The target was the sulfur relay protein TusB, from Gammaproteobacteria: MSTLHIVNKPRQAMELCIRAVASGDTVLLIEDAVYELMSSAQRLNVLPGGCSVCVMDMDAKARGVEVSAPFEVIDYNRFVSLCVDDDKILSWF

The starting design was a minibinder of 86 residues: SKEMEARRQKRVDELFEKFGGASTPKEKEELKESLKKILNKIKDKKGLSDKKIDRFAEAQVIVFVRNPPEAKLEHLHLILLIVEQN

Here is the predicted structure of the unmutated complex.
Amino acid sequence: MSTLHIVNKPRQAMELCIRAVASGDTVLLIEDAVYELMSSAQRLNVLPGGCSVCVMDMDAKARGVEVSAPFEVIDYNRFVSLCVDDDKILSWF
Amino acid sequence: SKEMEARRQKRVDELFEKFGGASTPKEKEELKESLKKILNKIKDKKGLSDKKIDRFAEAQVIVFVRNPPEAKLEHLHLILLIVEQN
Repeated sequence: MSTLHIVNKPRQAMELCIRAVASGDTVLLIEDAVYELMSSAQRLNVLPGGCSVCVMDMDAKARGVEVSAPFEVIDYNRFVSLCVDDDKILSWF
Repeated sequence: SKEMEARRQKRVDELFEKFGGASTPKEKEELKESLKKILNKIKDKKGLSDKKIDRFAEAQVIVFVRNPPEAKLEHLHLILLIVEQN
């Protein structure tokens, strides 16, 4: 069973999300949550092995946030596919 | 194939005309319900529960309403295309 976690704010929303992430889950950063990638993505380092972190391209570009490995930049096609393919979807706002 | 593309584009245009300016809670709920009807076409084939359809539609609305017009059109197109292909 896999869950897609959508996070739109940094700090508190991200902290709550991290507590719920399991191996095999995907975390998608949108809006201001893309700022979690700054400062070497420190908060994200505690995520369990085997989970993925995706970043909405439009939000990263709008904020001047560079995205590098291991994080995946995604477009709308990938976003809709993740929503179809994951078993559950949770939103952290 | 050309007929399918034209039909899809007509549906995209209709959805955008109706929901492209959606901003109030009521307007967002109306969009969500419209997207749920679209997803119901693949419910049995993909084994989607009513809860999953609700959450899927909600996720699309969250992203859709904050985007500029060109991105809204692209988003609607991809939702319809993915439903057609599944």

The site centred on a TusB helix that presented Y76, N77, F79, V80, C83 and V84, a largely hydrophobic face. Nearby, the target's I89, F93 and M58 offered more nonpolar surface, while its E31 and D59 formed an acidic patch. The binder covered this area mainly with its third and fourth helices. From helix 3, K52 hydrogen-bonded to the target backbone at C83, V84 and D86, while F56, Q60, I62 and V63 lay along the nonpolar surface and R66 reached the acidic patch. Helix 4 ran past the target's M58, Y76, N77 and V80.

Each step put one mutation into the template, meaning the best design so far. All structures and changes in binding described here were predicted by computation, and none was measured.

## Step 1: L78->D

With L78->D, the design came out far ahead of the start in the prediction. The leucine, on binder helix 4, had rested against the target's Y76 and N77. Aspartate kept both contacts and added a hydrogen bond to the backbone of N77. Elsewhere, the binder's V63 lost touch with target Y76, and its R66 gave up the salt bridge to target D59.

Backbone amides near the beginning of a helix often lack partners, so a small polar side chain plausibly suited this spot better than a hydrocarbon. The D78 variant became the template.

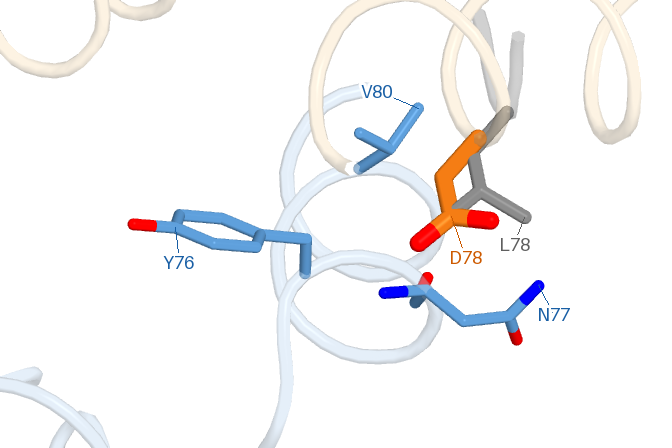
L78->D, with the old side chain in gray, the new one in orange and target residues Y76, N77 and V80 in blue. Throughout, dashed lines are the polar contacts of just the one model drawn; a bond that most other predictions lack is treated as absent in the text.

## Step 2: R66->N

R66->N weakened predicted binding. Arginine, at the end of binder helix 3, had lain against the target's E31 and formed a salt bridge with it, whereas asparagine offered only a hydrogen bond. The salt bridge from binder K46 to target D85 also disappeared, as did the contact of binder I79 with target V80. A short neutral amide was probably a poor substitute for a long cation beside an acidic patch. The template kept R66.

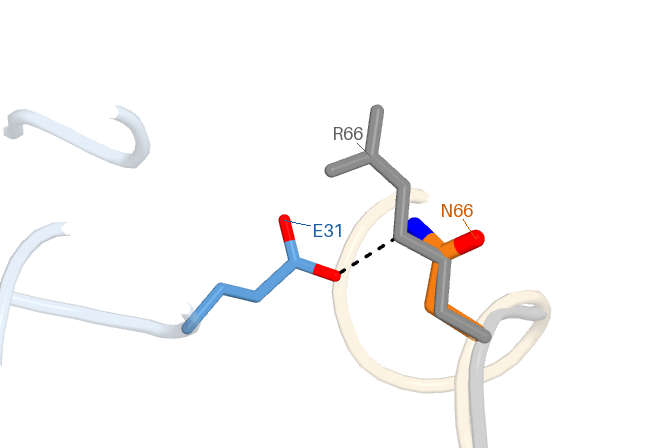
R66->N beside target E31, with the old binder laid onto the new pose.

## Step 3: I82->Y

The I82->Y variant ranked higher than the template. From helix 4, isoleucine had reached only the target's V80, while the tyrosine spread over V80, S81 and V84. Contacts shifted elsewhere too: the binder's K46, A59 and R66 picked up target V84, I89 and F93, respectively, while its K52 and R55 left target I89 and K46 lost its salt bridge to target D85.

The simplest reading was that a broad ring covered more of the target helix, though the rearrangement may have contributed. Y82 was carried forward alongside D78.

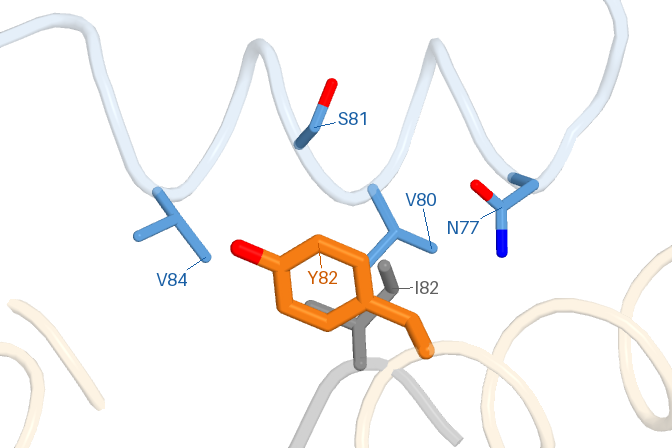
I82->Y with target residues N77, V80, S81 and V84.

## Step 4: F56->I

Predicted binding was stronger after F56->I. The phenylalanine on binder helix 3 had touched the target's V80, C83 and V84, and isoleucine retained only C83 and V84, so the contacts alone did not explain the gain. Perhaps a more compact hydrophobic group sat more comfortably against this end of the target helix. I56 joined D78 and Y82 in the template.

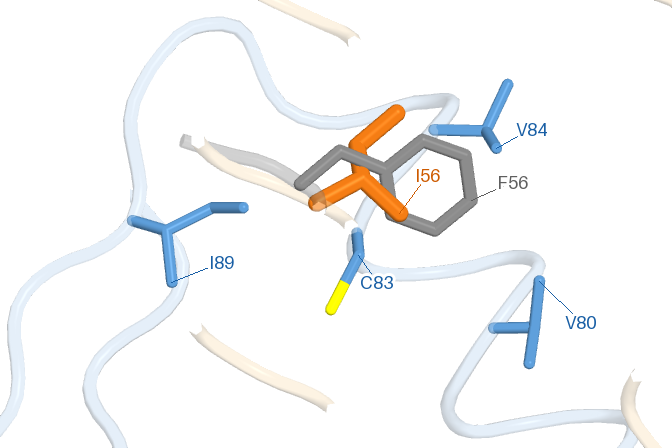
F56->I among target residues V80, C83, V84 and I89.

## Step 5: A59->S

A59->S left the prediction about where it was. Alanine and serine, on binder helix 3, both leaned against the target's I89, and the binder's R55 regained contact with that same residue. The added hydroxyl found no hydrogen-bonding partner on the target, which may be why so small a change counted for little. The template stayed as it was.

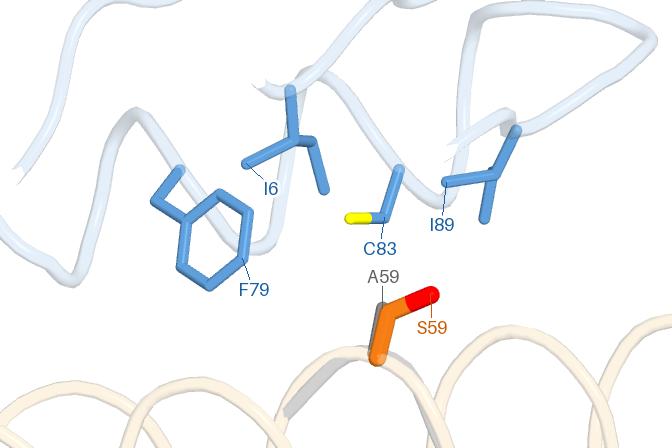
A59->S with target residues I6, F79, C83 and I89.

## Step 6: E70->K

The charge reversal E70->K ranked level with the template. Glutamate, near the start of binder helix 4, had lain against the target's M58, and lysine did the same. Both side chains have methylene groups that can meet a methionine, and neither formed a salt bridge with the target, so the sign of the charge seemed unimportant here. E70 was retained.

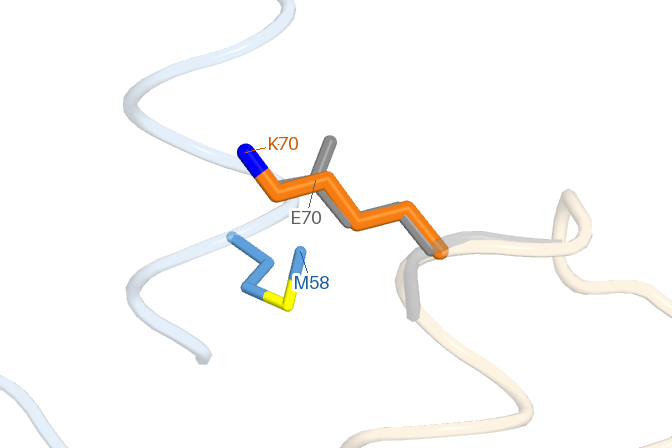
E70->K next to target M58.

## Step 7: E70->I

E70->I made no appreciable difference to predicted binding. The branched, nonpolar isoleucine took over the glutamate's contact with target M58 and reached nothing else. A hydrocarbon is a natural partner for methionine, but this contact was apparently too peripheral to reward one, and the mutation was not kept.

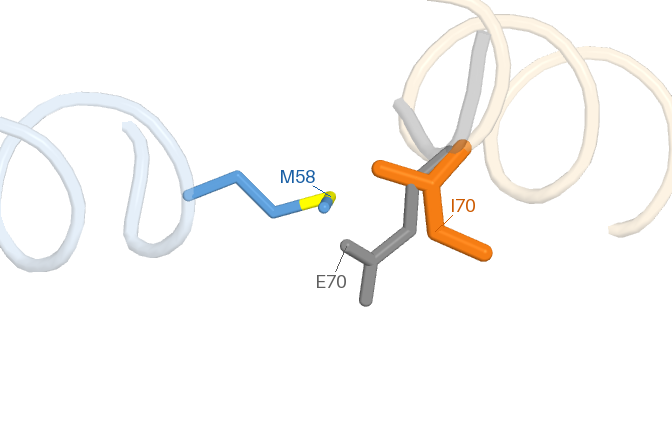
E70->I alongside target M58.

## Step 8: V63->E

With V63->E, the design fell behind the template in the prediction. Valine, on binder helix 3, had nestled against the target's I30 and F79. Glutamate preserved those contacts and also touched and hydrogen-bonded to target Y76, but it brought a negative charge close to the target's E31 and D59. The binder's R55 gained a hydrogen bond to the backbone of target I89, while its K52, R66 and A71 lost their nonpolar contacts with target V84, F93 and Y76, respectively.

Charge repulsion, together with the cost of placing a carboxylate among hydrophobic groups, probably outweighed the new hydrogen bonds. V63 stayed.

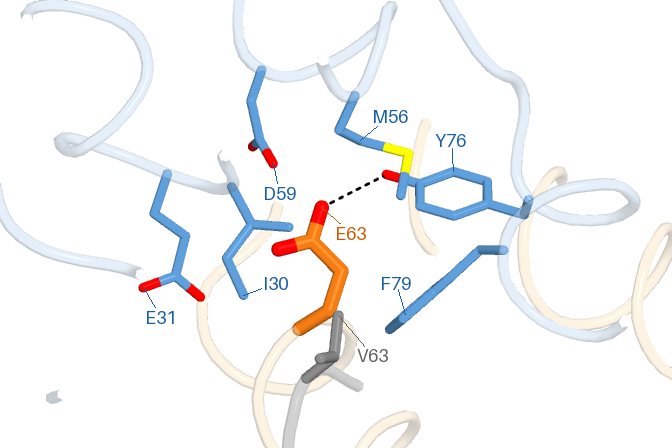
V63->E with target residues including I30, E31, D59, Y76 and F79.

## Step 9: E70->L

E70->L came out neither ahead nor behind in the prediction. Leucine met the target's M58 just as glutamate had. With acidic, basic and aliphatic side chains all ranking alike, binder position 70 looked like a tolerant spot, in contact with the target but indifferent to the chemistry offered. The template was unchanged.

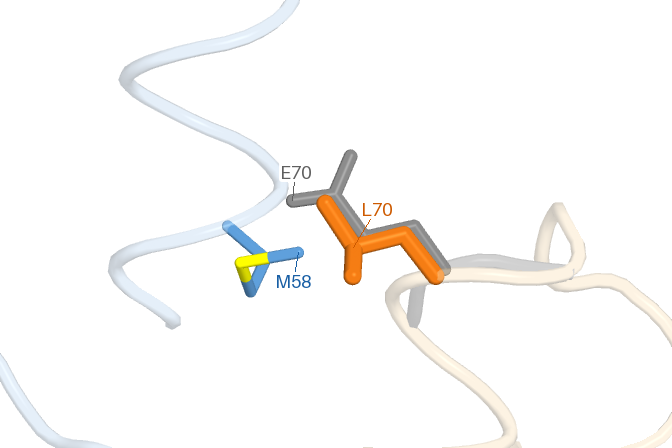
E70->L beside target M58.

## Step 10: V63->I

After V63->I, the ranking was essentially the same. Isoleucine held on to the target's I30 and F79 and extended to its I6, while the binder's H75 lost contact with target F79. There appeared to be room for an extra carbon when the side chain stayed nonpolar, but filling it brought no net benefit. Valine remained in the template.

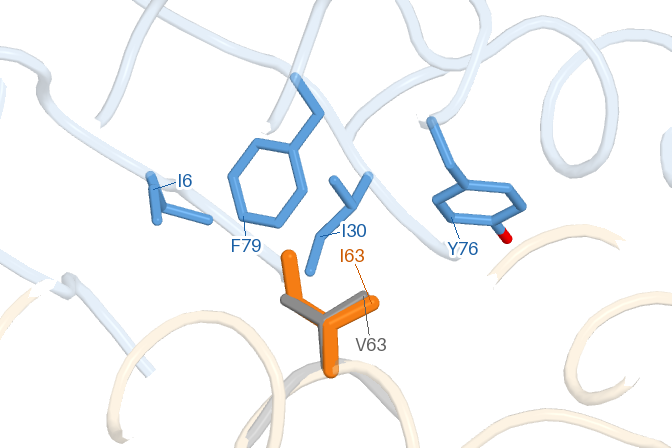
V63->I among target residues I6, I30, Y76 and F79.

## Step 11: Q60->W

Q60->W made predicted binding far weaker. Glutamine, in the middle of binder helix 3, had rested on the target's F79, and tryptophan touched F79, V80 and C83. Meanwhile, the binder's K52 lost its nonpolar contact with target V84, and its D78 lost both a hydrogen bond that it had been making to the backbone of target Y76 and its proximity to target D75.

Changes so far apart suggested that the bulky indole had disturbed how the binder sat on the target helix, despite touching more of it locally. The template kept Q60.

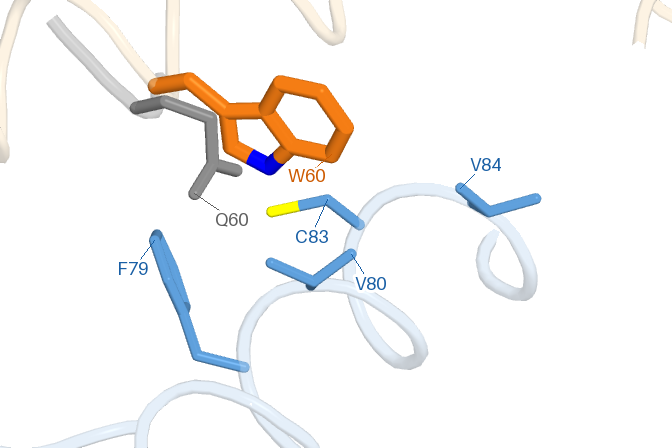
Q60->W with target residues F79, V80, C83 and V84.

## Step 12: I56->E

The I56->E variant ranked far lower than the template. Isoleucine had covered the target's C83 and V84. With glutamate, the binder could not be placed reliably on the target, so there were no new contacts to interpret. A likely cause was the cost of stripping water from a charged group against a nonpolar patch that had accepted both phenylalanine and isoleucine. I56 was retained.

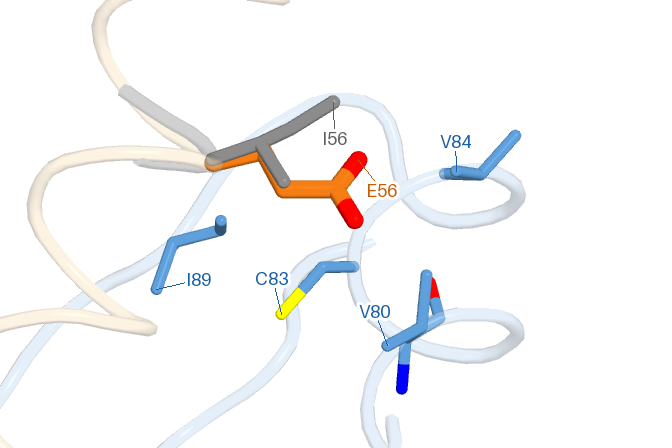
The I56->E position with target residues V80, C83, V84 and I89.

## Step 13: A59->Y

Predicted binding held steady with A59->Y. Where alanine had touched only the target's I89, tyrosine also reached I6 and S91 and hydrogen-bonded to both the backbone and the side chain of S91. The binder's R55 gained a hydrogen bond to the backbone of target I89, and its R66 lost contact with target F93.

The richer contacts did not account for the flat result, although hydrogen bonds that merely replace those to water often yield little. The template kept its alanine.

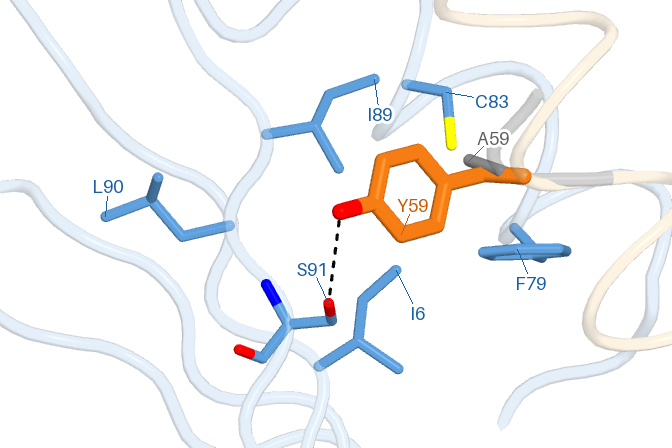
A59->Y with target residues including I6, I89 and S91.

## Step 14: D78->N

D78->N finished about even with the template in the prediction. Aspartate had hydrogen-bonded to the backbone of the target's Y76 and N77, at the price of sitting near the like charge of target D75. Asparagine still lay against Y76 and N77, with neither the hydrogen bonds nor the repulsion, and these changes may have cancelled.

This suggested that the earlier gain over leucine did not require a negative charge, and that being small and polar was what the favored side chains shared. D78 stayed in place.

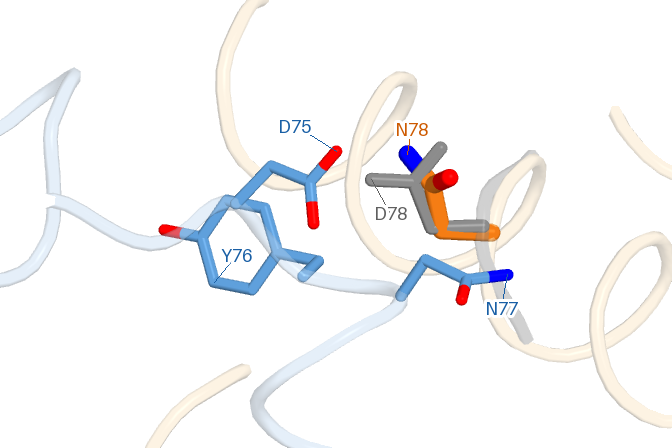
D78->N beside target residues D75, Y76 and N77.

## Step 15: L48->H

L48->H put the design far behind in the prediction. The leucine, in the loop between binder helices 2 and 3, had only grazed the target's V84, and the histidine variant gave no trustworthy model of the complex. So marginal a contact could not explain so large a loss. The leucine may instead have supported the binder's own fold near the start of helix 3, a job for which a polar ring would be less suited. The template kept L48.

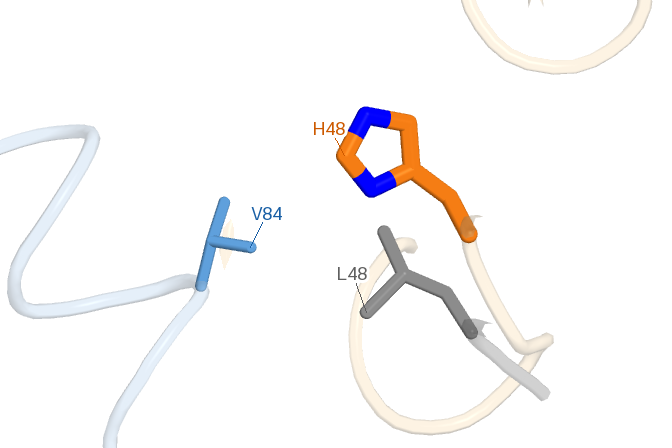
The L48->H position near target V84.

## Step 16: Q60->K

With Q60->K, predicted binding was much weaker. Lysine gave up the glutamine's contact with target F79 and touched V80 instead. The binder's D78 gained a backbone hydrogen bond to target N77, and its I79 met target V80, but these did not compensate.

A charge was probably unwelcome against this hydrophobic face. Taken with the tryptophan result, this pointed to a position that preferred a neutral side chain of moderate size, and Q60 was retained.

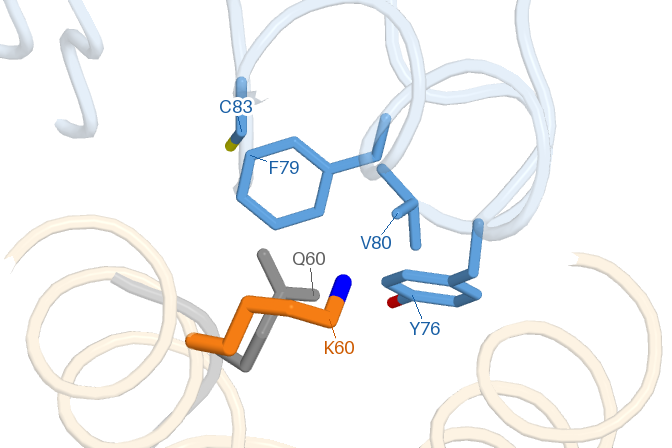
Q60->K among target residues Y76, F79, V80 and C83.

## The final design

The best design of the series carried L78->D + I82->Y + F56->I. It ranked far higher than the start, and its interface was predicted with confidence.

Its sequence was: SKEMEARRQKRVDELFEKFGGASTPKEKEELKESLKKILNKIKDKKGLSDKKIDRIAEAQVIVFVRNPPEAKLEHLHDILLYVEQN

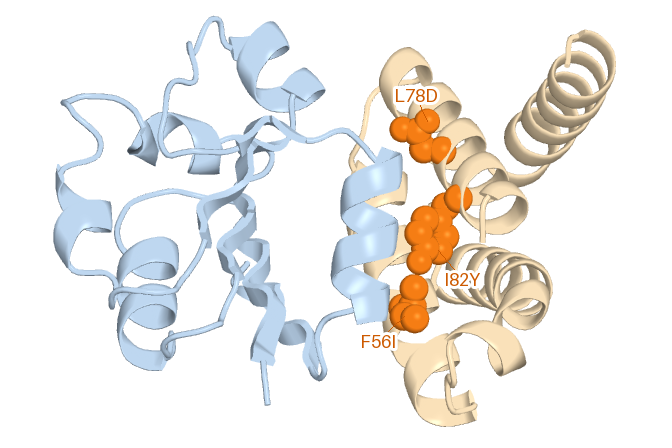
The whole final complex, with the target in pale blue, the binder in pale orange and the side chains that differ from the start as orange spheres.

## What TusB wanted from a binder

The predictions favored a binder that covered the hydrophobic face of the target helix from Y76 to V84 and met its beginning with a polar group. On binder helix 4, that meant a small polar residue at 78, either aspartate or asparagine, and a broad tyrosine at 82 over the target's V80, S81 and V84. On helix 3, it meant a compact hydrophobe at 56 against target C83 and V84, glutamine at 60 on target F79, valine or isoleucine at 63 against target I30 and F79, and arginine at 66 paired with target E31. The hydrogen bonds from binder K52 to the target backbone and from binder N67 to target Y76 were present in both the starting and final designs, though neither residue was varied.

The predictions disfavored glutamate at binder positions 56 and 63, lysine or a bulky tryptophan at 60, a short neutral residue in place of R66, and histidine in place of the loop residue L48. Binder positions 59 and 70 accepted every replacement tried without improving. Extra contacts alone were a poor guide, and the higher-ranked designs appeared to be those that matched side-chain size and polarity to each patch while keeping charge off the hydrophobic centre of the site.